Researcher: The target is a protein kinase domain-containing protein from Biomphalaria: MASNQDSVFDQVIHTDVFTEFHLTEGPVLGTGTYGKVLLATSNEYPNAKMAVKMFYMHGPEAGEKGKKRNEEATKMFIKETKLMKRLKHANIMPLLSAVQTPSTLALFLPLCGRGNLRESIKHLTLDQQNKYIKQLCQAIKYLHQKYIVHCDIKLSNILLDDDSNLILSDFGLSRALPNPNVEIFQYFGTLLYRAPETYSDERVNPFKVDMYAYGITCWSILLKRRPARVNFVDIINADLNVPFVYKRMVTSLLVRDPVYRPTANKVLEMIEQM

The starting design is a 63-residue minibinder: MVKISFFLNGEEYSEDELKEKVKNSNLFIQSLLLKKRAKKHIPNKEEKEFIGIDGLSVKISFS

This is the structural model for those sequences.
Amino acid sequence: MASNQDSVFDQVIHTDVFTEFHLTEGPVLGTGTYGKVLLATSNEYPNAKMAVKMFYMHGPEAGEKGKKRNEEATKMFIKETKLMKRLKHANIMPLLSAVQTPSTLALFLPLCGRGNLRESIKHLTLDQQNKYIKQLCQAIKYLHQKYIVHCDIKLSNILLDDDSNLILSDFGLSRALPNPNVEIFQYFGTLLYRAPETYSDERVNPFKVDMYAYGITCWSILLKRRPARVNFVDIINADLNVPFVYKRMVTSLLVRDPVYRPTANKVLEMIEQM
Amino acid sequence: MVKISFFLNGEEYSEDELKEKVKNSNLFIQSLLLKKRAKKHIPNKEEKEFIGIDGLSVKISFS
């Protein structure tokens, strides 16, 4: 058990988080490999709501396989938590607290009251389209300047706060790298958002892989539709309403050769010239 | 004596004043989480400030 008090945990407690912090457990907001995200409401302050990302530990009855899985989940939790503690940006999910209990590992996160972008994609206004394309790029630029790659940029990992500001979330696949030229094997991510080079057995530049996923996300925002198995470039260039600058931007982000994909900084320059 | 103080952008508030000052429930929630963390630090008998988001902090002090 990672019980080191000077590592990632803000608190180690002996009860569950809902009892300890006087919270009411609400509905499931999302699910993942190691657990789920729950709504939590303060008992003392009923308008105070938050999200709690829970990693569930197997008990002793699960034997050595359960123990090994707990160690793996704990390593992943610690890695995600250390990374999130380094991040402070208006468009990146902040970590409110990291807590260990006997049966769970928990991240306390802000509640983004307008849900995720995947669910709202069809109803975006023109102003929201412009806003979110810029805010997401600003978040990615911030991460890349710290040599951090997200590795799972997609509509469902993009939340909207109560003021309709974009919040990039879920750093479970993210990595901090020693420099911007590092290449890695990247066999993970979400199918429709994965850059074409990731399907080979060769190392790839993960910063350029993020930019491809950003390109798919921009395609979705501009067309107000979820990604599917289609020719993304053909469809957006045929659209009558998408401004030419955005068609060029998305086309450049979706090139097969990552060398020719623009950086987040270059994309922001393109956007700001509009 | 031990005192737990709430600060927003360097200005001190009581818990109730902070609740009314910050309409953003997420920021107030973090103040409650920081308060719990600060309370667990009391046995160390050291002054310490726990930094939150957006200019929020909670400080323990001894007089």

How does it sit on the target?

Modeller: It has no placement that the predictions can settle on. Every structure and ranking here is computed, and none comes from an experiment.

Researcher: What does p.Ile29Val do, in the binder's second helix?

Modeller: The ranking is about the same, so the start remains the running best. Valine keeps the branched hydrocarbon with one carbon fewer, but neither version is placed reliably enough to compare contacts.

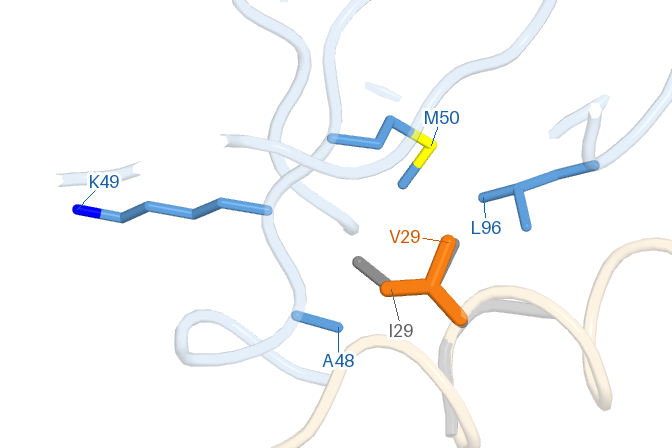
The binder's p.Ile29Val mutation, with the old side chain gray, the new one orange, and target Ala48, Lys49, Met50 and Leu96 blue. In every panel, a dashed line is a polar contact in that particular model; some don't hold up in repeat predictions, and the text doesn't count them.

Researcher: And p.Gln30Lys + p.Leu33Lys, on the same helix?

Modeller: That design ranks worse than the start. A neutral amide and a hydrophobic side chain both become positive charges. With the placement still uncertain, no contact explains the drop.

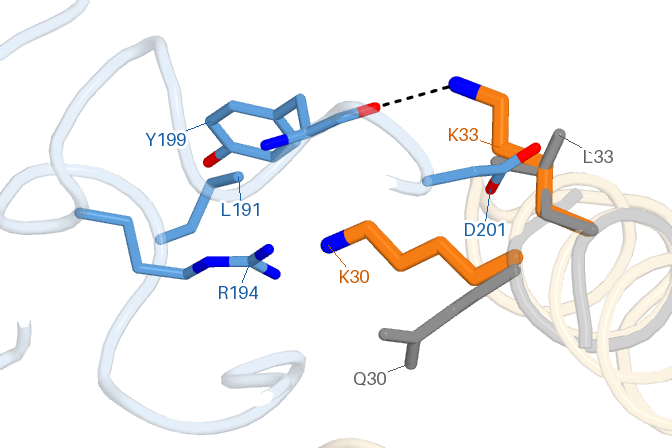
Mutations p.Gln30Lys + p.Leu33Lys with target Leu191, Arg194, Tyr199 and Asp201, the old binder overlaid on the new pose.

Researcher: What about p.Leu33Gly alone?

Modeller: It also ranks worse. Glycine removes the hydrophobic side chain and tends to loosen a helix. Either could matter, though there is no dependable interface to check.

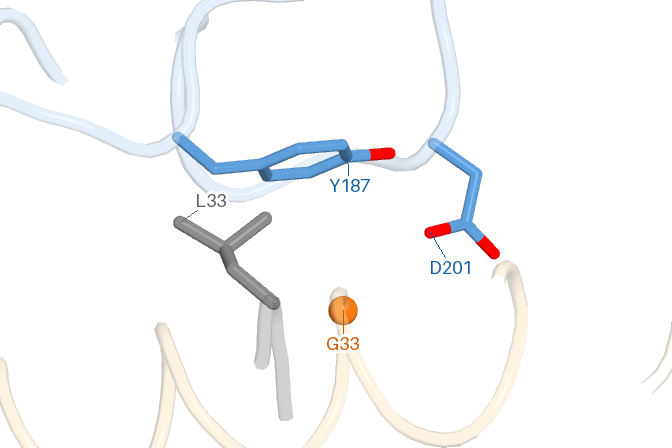
Mutation p.Leu33Gly with target Tyr187 and Asp201, the old binder overlaid on the new pose.

Researcher: How does p.Ile29Leu + p.Lys36Val fare?

Modeller: Worse than the start, which stays the running best. One mutation moves a side-chain branch, and the other replaces a long, charged residue on the second helix with a short, nonpolar one. The pose remains unresolved, and so does the cause.

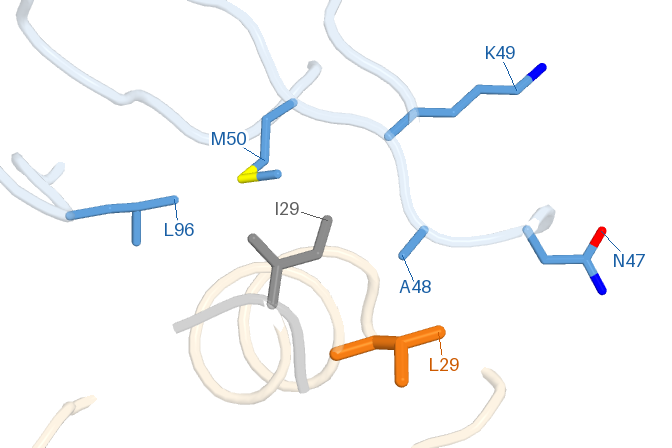
Mutation p.Ile29Leu with target Asn47, Ala48, Lys49, Met50 and Leu96.

Researcher: Farther along that helix, what about p.Arg37Gln + p.Lys40Gln?

Modeller: This ranks far better and becomes the running best, so both mutations carry forward. The previously unsettled binder now takes a definite position. Its Gln37 rests against target Asp10 and Gln11, and its Gln40 hydrogen-bonds to the backbone of target Val12, in a strand. Glutamine can both donate and accept hydrogen bonds, which may suit this stretch better than long, positive side chains do. The credit belongs to the pair, since neither is tried alone.

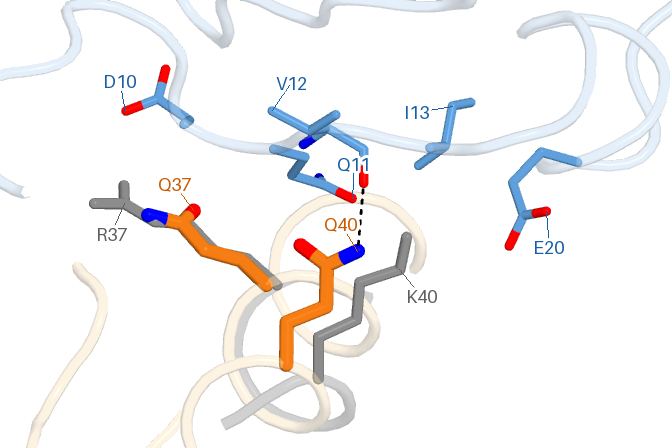
Mutations p.Arg37Gln + p.Lys40Gln with target Asp10, Gln11, Val12, Ile13 and Glu20.

Researcher: What happens with p.Lys19Ile + p.Ser25Glu?

Modeller: The design ranks far worse than the running best. Beforehand, Lys19 in the binder's first helix only grazes target Tyr45, and the binder's loop residue Ser25 brushes target Asn47, Ala48 and Lys49. Afterward, the binder has no reliable placement. Both mutations make its net charge more negative, but such faint contacts don't explain so large a loss.

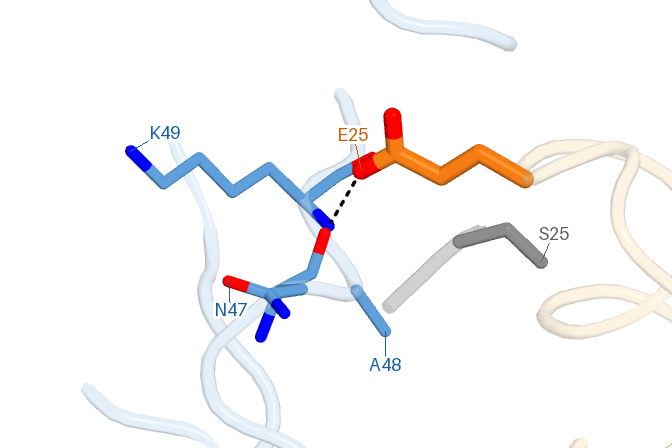
Mutation p.Ser25Glu with target Asn47, Ala48 and Lys49.

Researcher: And p.Phe28Tyr + p.Lys36Asn, in the second helix?

Modeller: It ranks better, and both mutations join the running best. Binder Phe28 lies against target Ser42, Glu44, Tyr45 and Ala48. Tyrosine keeps an aromatic ring on that patch, adds a hydroxyl, and hydrogen-bonds to Glu44.

Binder Lys36 touches target Gln11 and Phe21 and forms a salt bridge with target Glu20. The shorter asparagine gives up that bridge, hydrogen-bonds to Gln11 and still meets Phe21. Binder Gln30 also gains contact with target Leu96. The new hydrogen bonds plausibly outweigh the lost charge pair, but the two mutations' shares can't be separated.

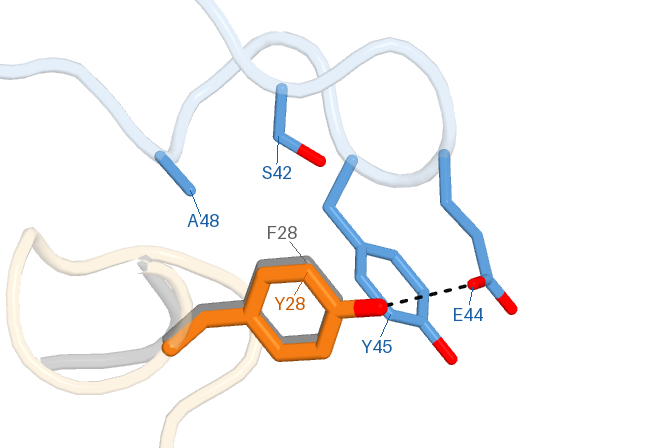
Mutation p.Phe28Tyr with target Ser42, Glu44, Tyr45 and Ala48.

Researcher: What does p.Gln37Asn do?

Modeller: It ranks worse, so glutamine stays. Binder Gln37 reaches both Asp10 and Gln11 on the target. Asparagine, one methylene shorter, hydrogen-bonds to Gln11 but loses Asp10. Binder Asn36 and Gln40 also settle against Gln11, while binder Asn26 leaves target Met50. Glutamine's reach may let the helix sit better overall, which an extra hydrogen bond doesn't make up for.

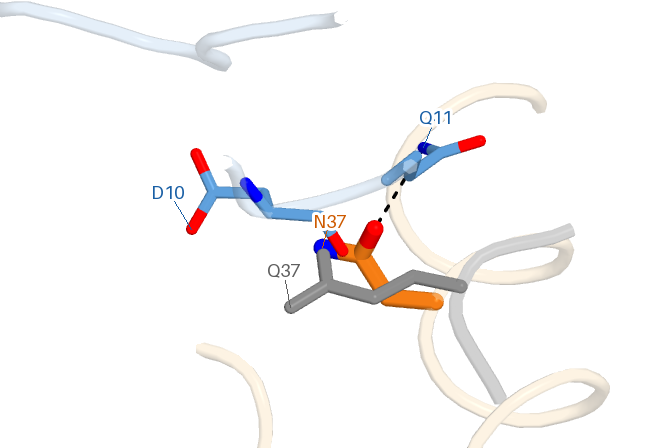
Mutation p.Gln37Asn with target Asp10 and Gln11.

Researcher: How about p.Lys23Ile + p.Gln30Ile?

Modeller: That pair ranks far worse. In the binder's loop, Ile23 meets target Tyr45 as the lysine does, and binder Ile30 keeps target Leu96 while adding Met50. Elsewhere, however, binder Asn24 loses its hydrogen bond to target Asn47, and binder Asn26 and Leu32 part from target Met50 and Phe21, respectively. The added hydrophobic contact seems to come at the expense of the wider fit.

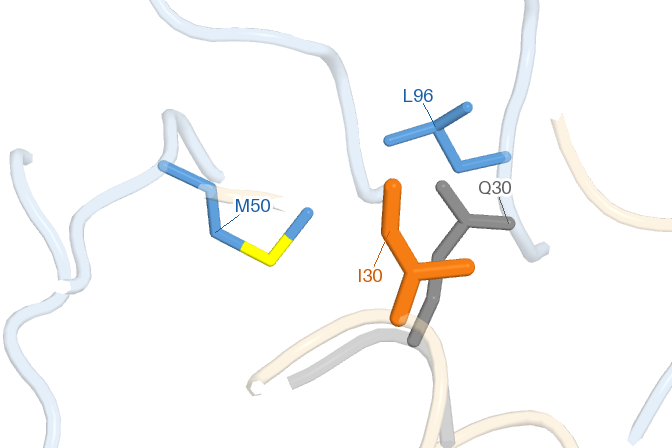
Mutation p.Gln30Ile with target Met50 and Leu96.

Researcher: What comes of p.Tyr28Phe + p.Gln30Arg?

Modeller: A far worse ranking. Binder Phe28 keeps target Tyr45 and Ala48 but lacks tyrosine's contact with Ser42 and hydrogen bond to Glu44. Binder Arg30 stays on target Leu96 and hydrogen-bonds to the backbone of neighboring Leu95.

The pose shifts, and binder Lys23, Asn24 and Asn26 lose interactions with target Tyr45, Asn47 and Met50. Binder Glu15 now hydrogen-bonds to Tyr45 but sits near target Glu44, where the like charges may repel. Neither mutation can be blamed alone.

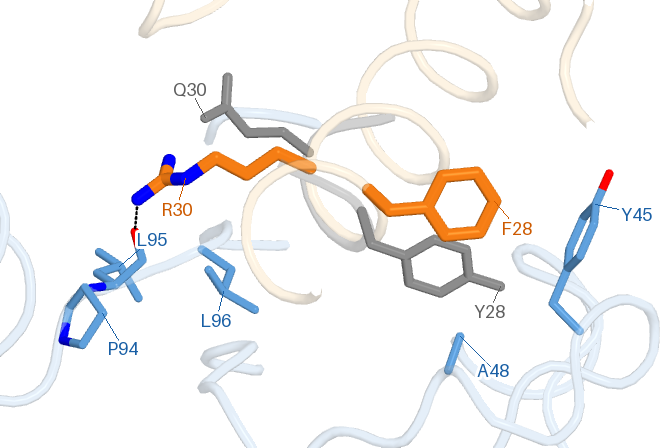
Mutations p.Tyr28Phe + p.Gln30Arg with target Tyr45, Ala48, Leu95 and Leu96, the old binder overlaid on the new pose.

Researcher: And p.Ile29Met + p.Gln37Leu?

Modeller: Against the running best, it ranks far worse. Binder Ile29 nestles among target Leu23, Ala48, Lys49 and Met50, and the more flexible methionine trades Lys49 for target Ser42. Binder Leu37 still touches target Asp10 and Gln11 but offers those polar residues no polar side chain. Binder Asn26 and Leu32 again separate from target Met50 and Phe21. Altered shape, lost polarity or both could be responsible.

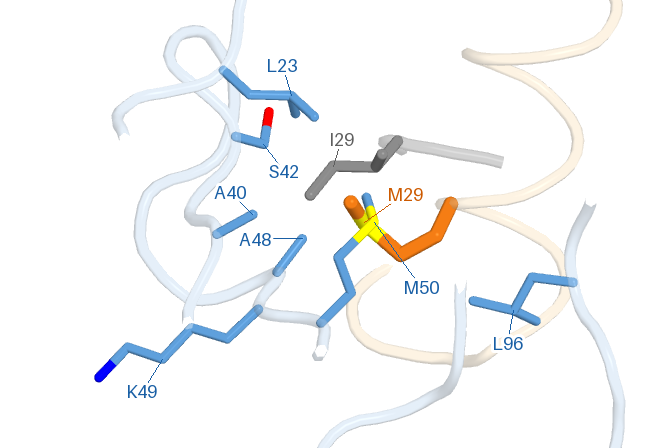
Mutation p.Ile29Met with target Leu23, Ser42, Ala48, Lys49 and Met50.

Researcher: What about p.Lys23Ile + p.Ser25Lys, in the loop between the binder's helices?

Modeller: This design ranks worse. Binder Lys23 leans on target Tyr45, whereas Ile23 finds no steady partner here. Binder Ser25 skims target Asn47 and Ala48, and Lys25 skims only Ala48. Binder Lys19 gains contact with Tyr45 and a salt bridge to target Glu44, but binder Asn24, Asn26 and Gln30 lose their packing against target Asn47, Met50 and Leu96. The new charge pair apparently doesn't compensate.

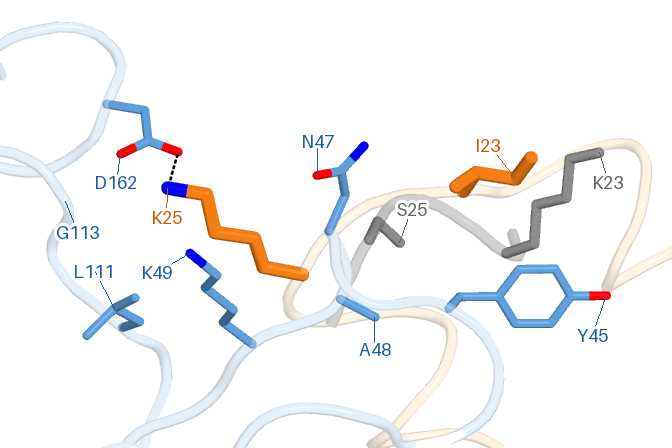
Mutations p.Lys23Ile + p.Ser25Lys with target Tyr45, Asn47, Ala48 and Lys49.

Researcher: Where does p.Ile29Asn + p.Gln37Lys rank?

Modeller: Far worse, leaving the running best unchanged. Binder Asn29 hydrogen-bonds to the backbone of target Ala48 and still meets Met50, but lacks isoleucine's contacts with target Leu23 and Lys49. Binder Lys37 forms a salt bridge with target Asp10 and lets go of Gln11.

The surroundings rearrange too: binder Leu33 gains target Leu96, for example, while binder Leu32 loses target Phe21. Putting an amide into a largely hydrophobic patch may be costly, though the lysine could also contribute.

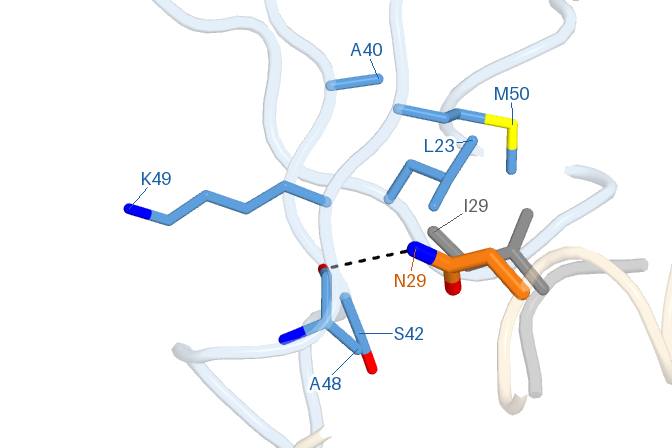
Mutation p.Ile29Asn with target Leu23, Ala48, Lys49 and Met50.

Researcher: What does p.Asn26Gly do, at the beginning of the second helix?

Modeller: It ranks better and is carried into the running best. Binder Asn26 sits against target Met50, while glycine makes only glancing contact with target Ala48, Lys49 and Met50. The contacts don't explain the gain. Removing the side chain might ease crowding, or avoid stripping water from an amide beside methionine.

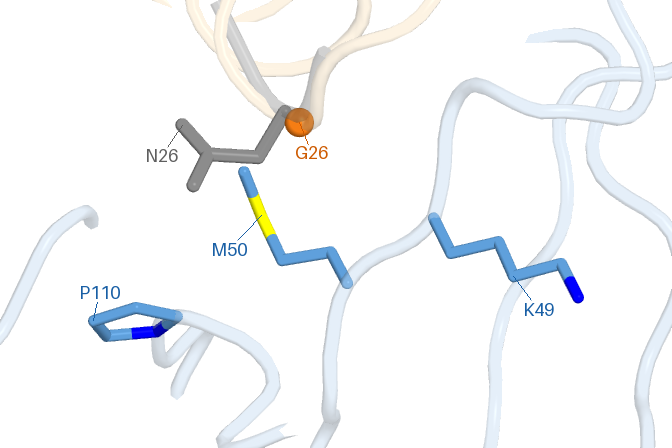
Mutation p.Asn26Gly with target Lys49, Met50 and Pro110.

Researcher: And p.Gln30Lys + p.Ile53Lys?

Modeller: That ranks far worse, and neither mutation is kept. Binder Lys30 touches target Leu96, as the glutamine does. Ile53, in the binder's second strand, covers target Pro94 and Leu96, but lysine leaves them to hydrogen-bond with the backbone of target Met84 and Leu87. Losing that hydrophobic contact is a plausible cause, although p.Gln30Lys also appears in an earlier design that ranks worse.

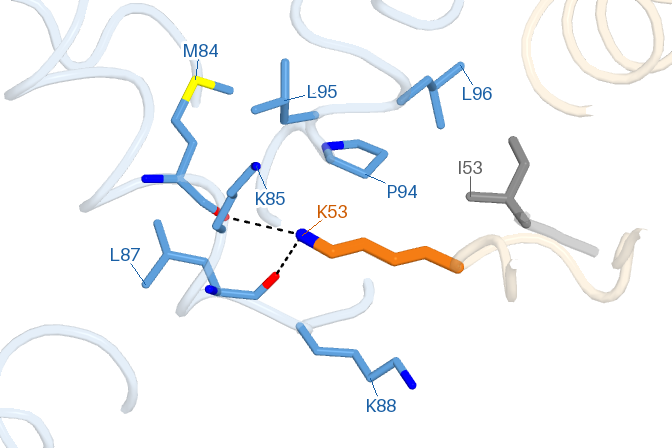
Mutation p.Ile53Lys with target Met84, Leu87, Pro94 and Leu96.

Researcher: Which design is best overall?

Modeller: The one with p.Asn26Gly + p.Phe28Tyr + p.Lys36Asn + p.Arg37Gln + p.Lys40Gln. It ranks far better than the start and has a confidently predicted interface. Its sequence is: MVKISFFLNGEEYSEDELKEKVKNSGLYIQSLLLKNQAKQHIPNKEEKEFIGIDGLSVKISFS

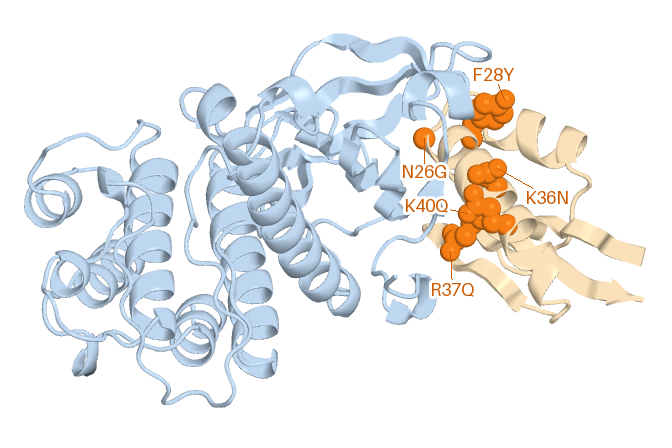
The whole final complex, with the target pale blue, the binder pale orange, and side chains that differ from the start as orange spheres.

Researcher: What does this target want from a binder?

Modeller: The predictions favor a helix with a hydrophobic center and neutral, polar flanks. Binder Ile29 fits against target Leu23, Ala48, Lys49 and Met50. Binder Leu32 and Leu33 share target Phe21, with Leu33 also reaching target Met50, Ser97 and Phe108. From the strand, binder Ile53 covers target Pro94 and Leu96.

At one end of the helix, they favor a tiny residue at binder position 26 and a tyrosine at 28 that hydrogen-bonds to target Glu44, with binder Lys23 and Asn24 meeting target Tyr45 and Asn47. At the other, they favor the binder amides Asn36, Gln37 and Gln40 along target Asp10 to Val12.

They argue against shortening binder Gln37 or reducing Leu33 to glycine. Less certainly, because those mutations come in pairs, they disfavor replacing binder Lys23 or Gln30, a polar residue at 29, and charges at 25, 33, 37 or 53. A new salt bridge or hydrogen bond is no assurance of better predicted binding when the surrounding fit loosens.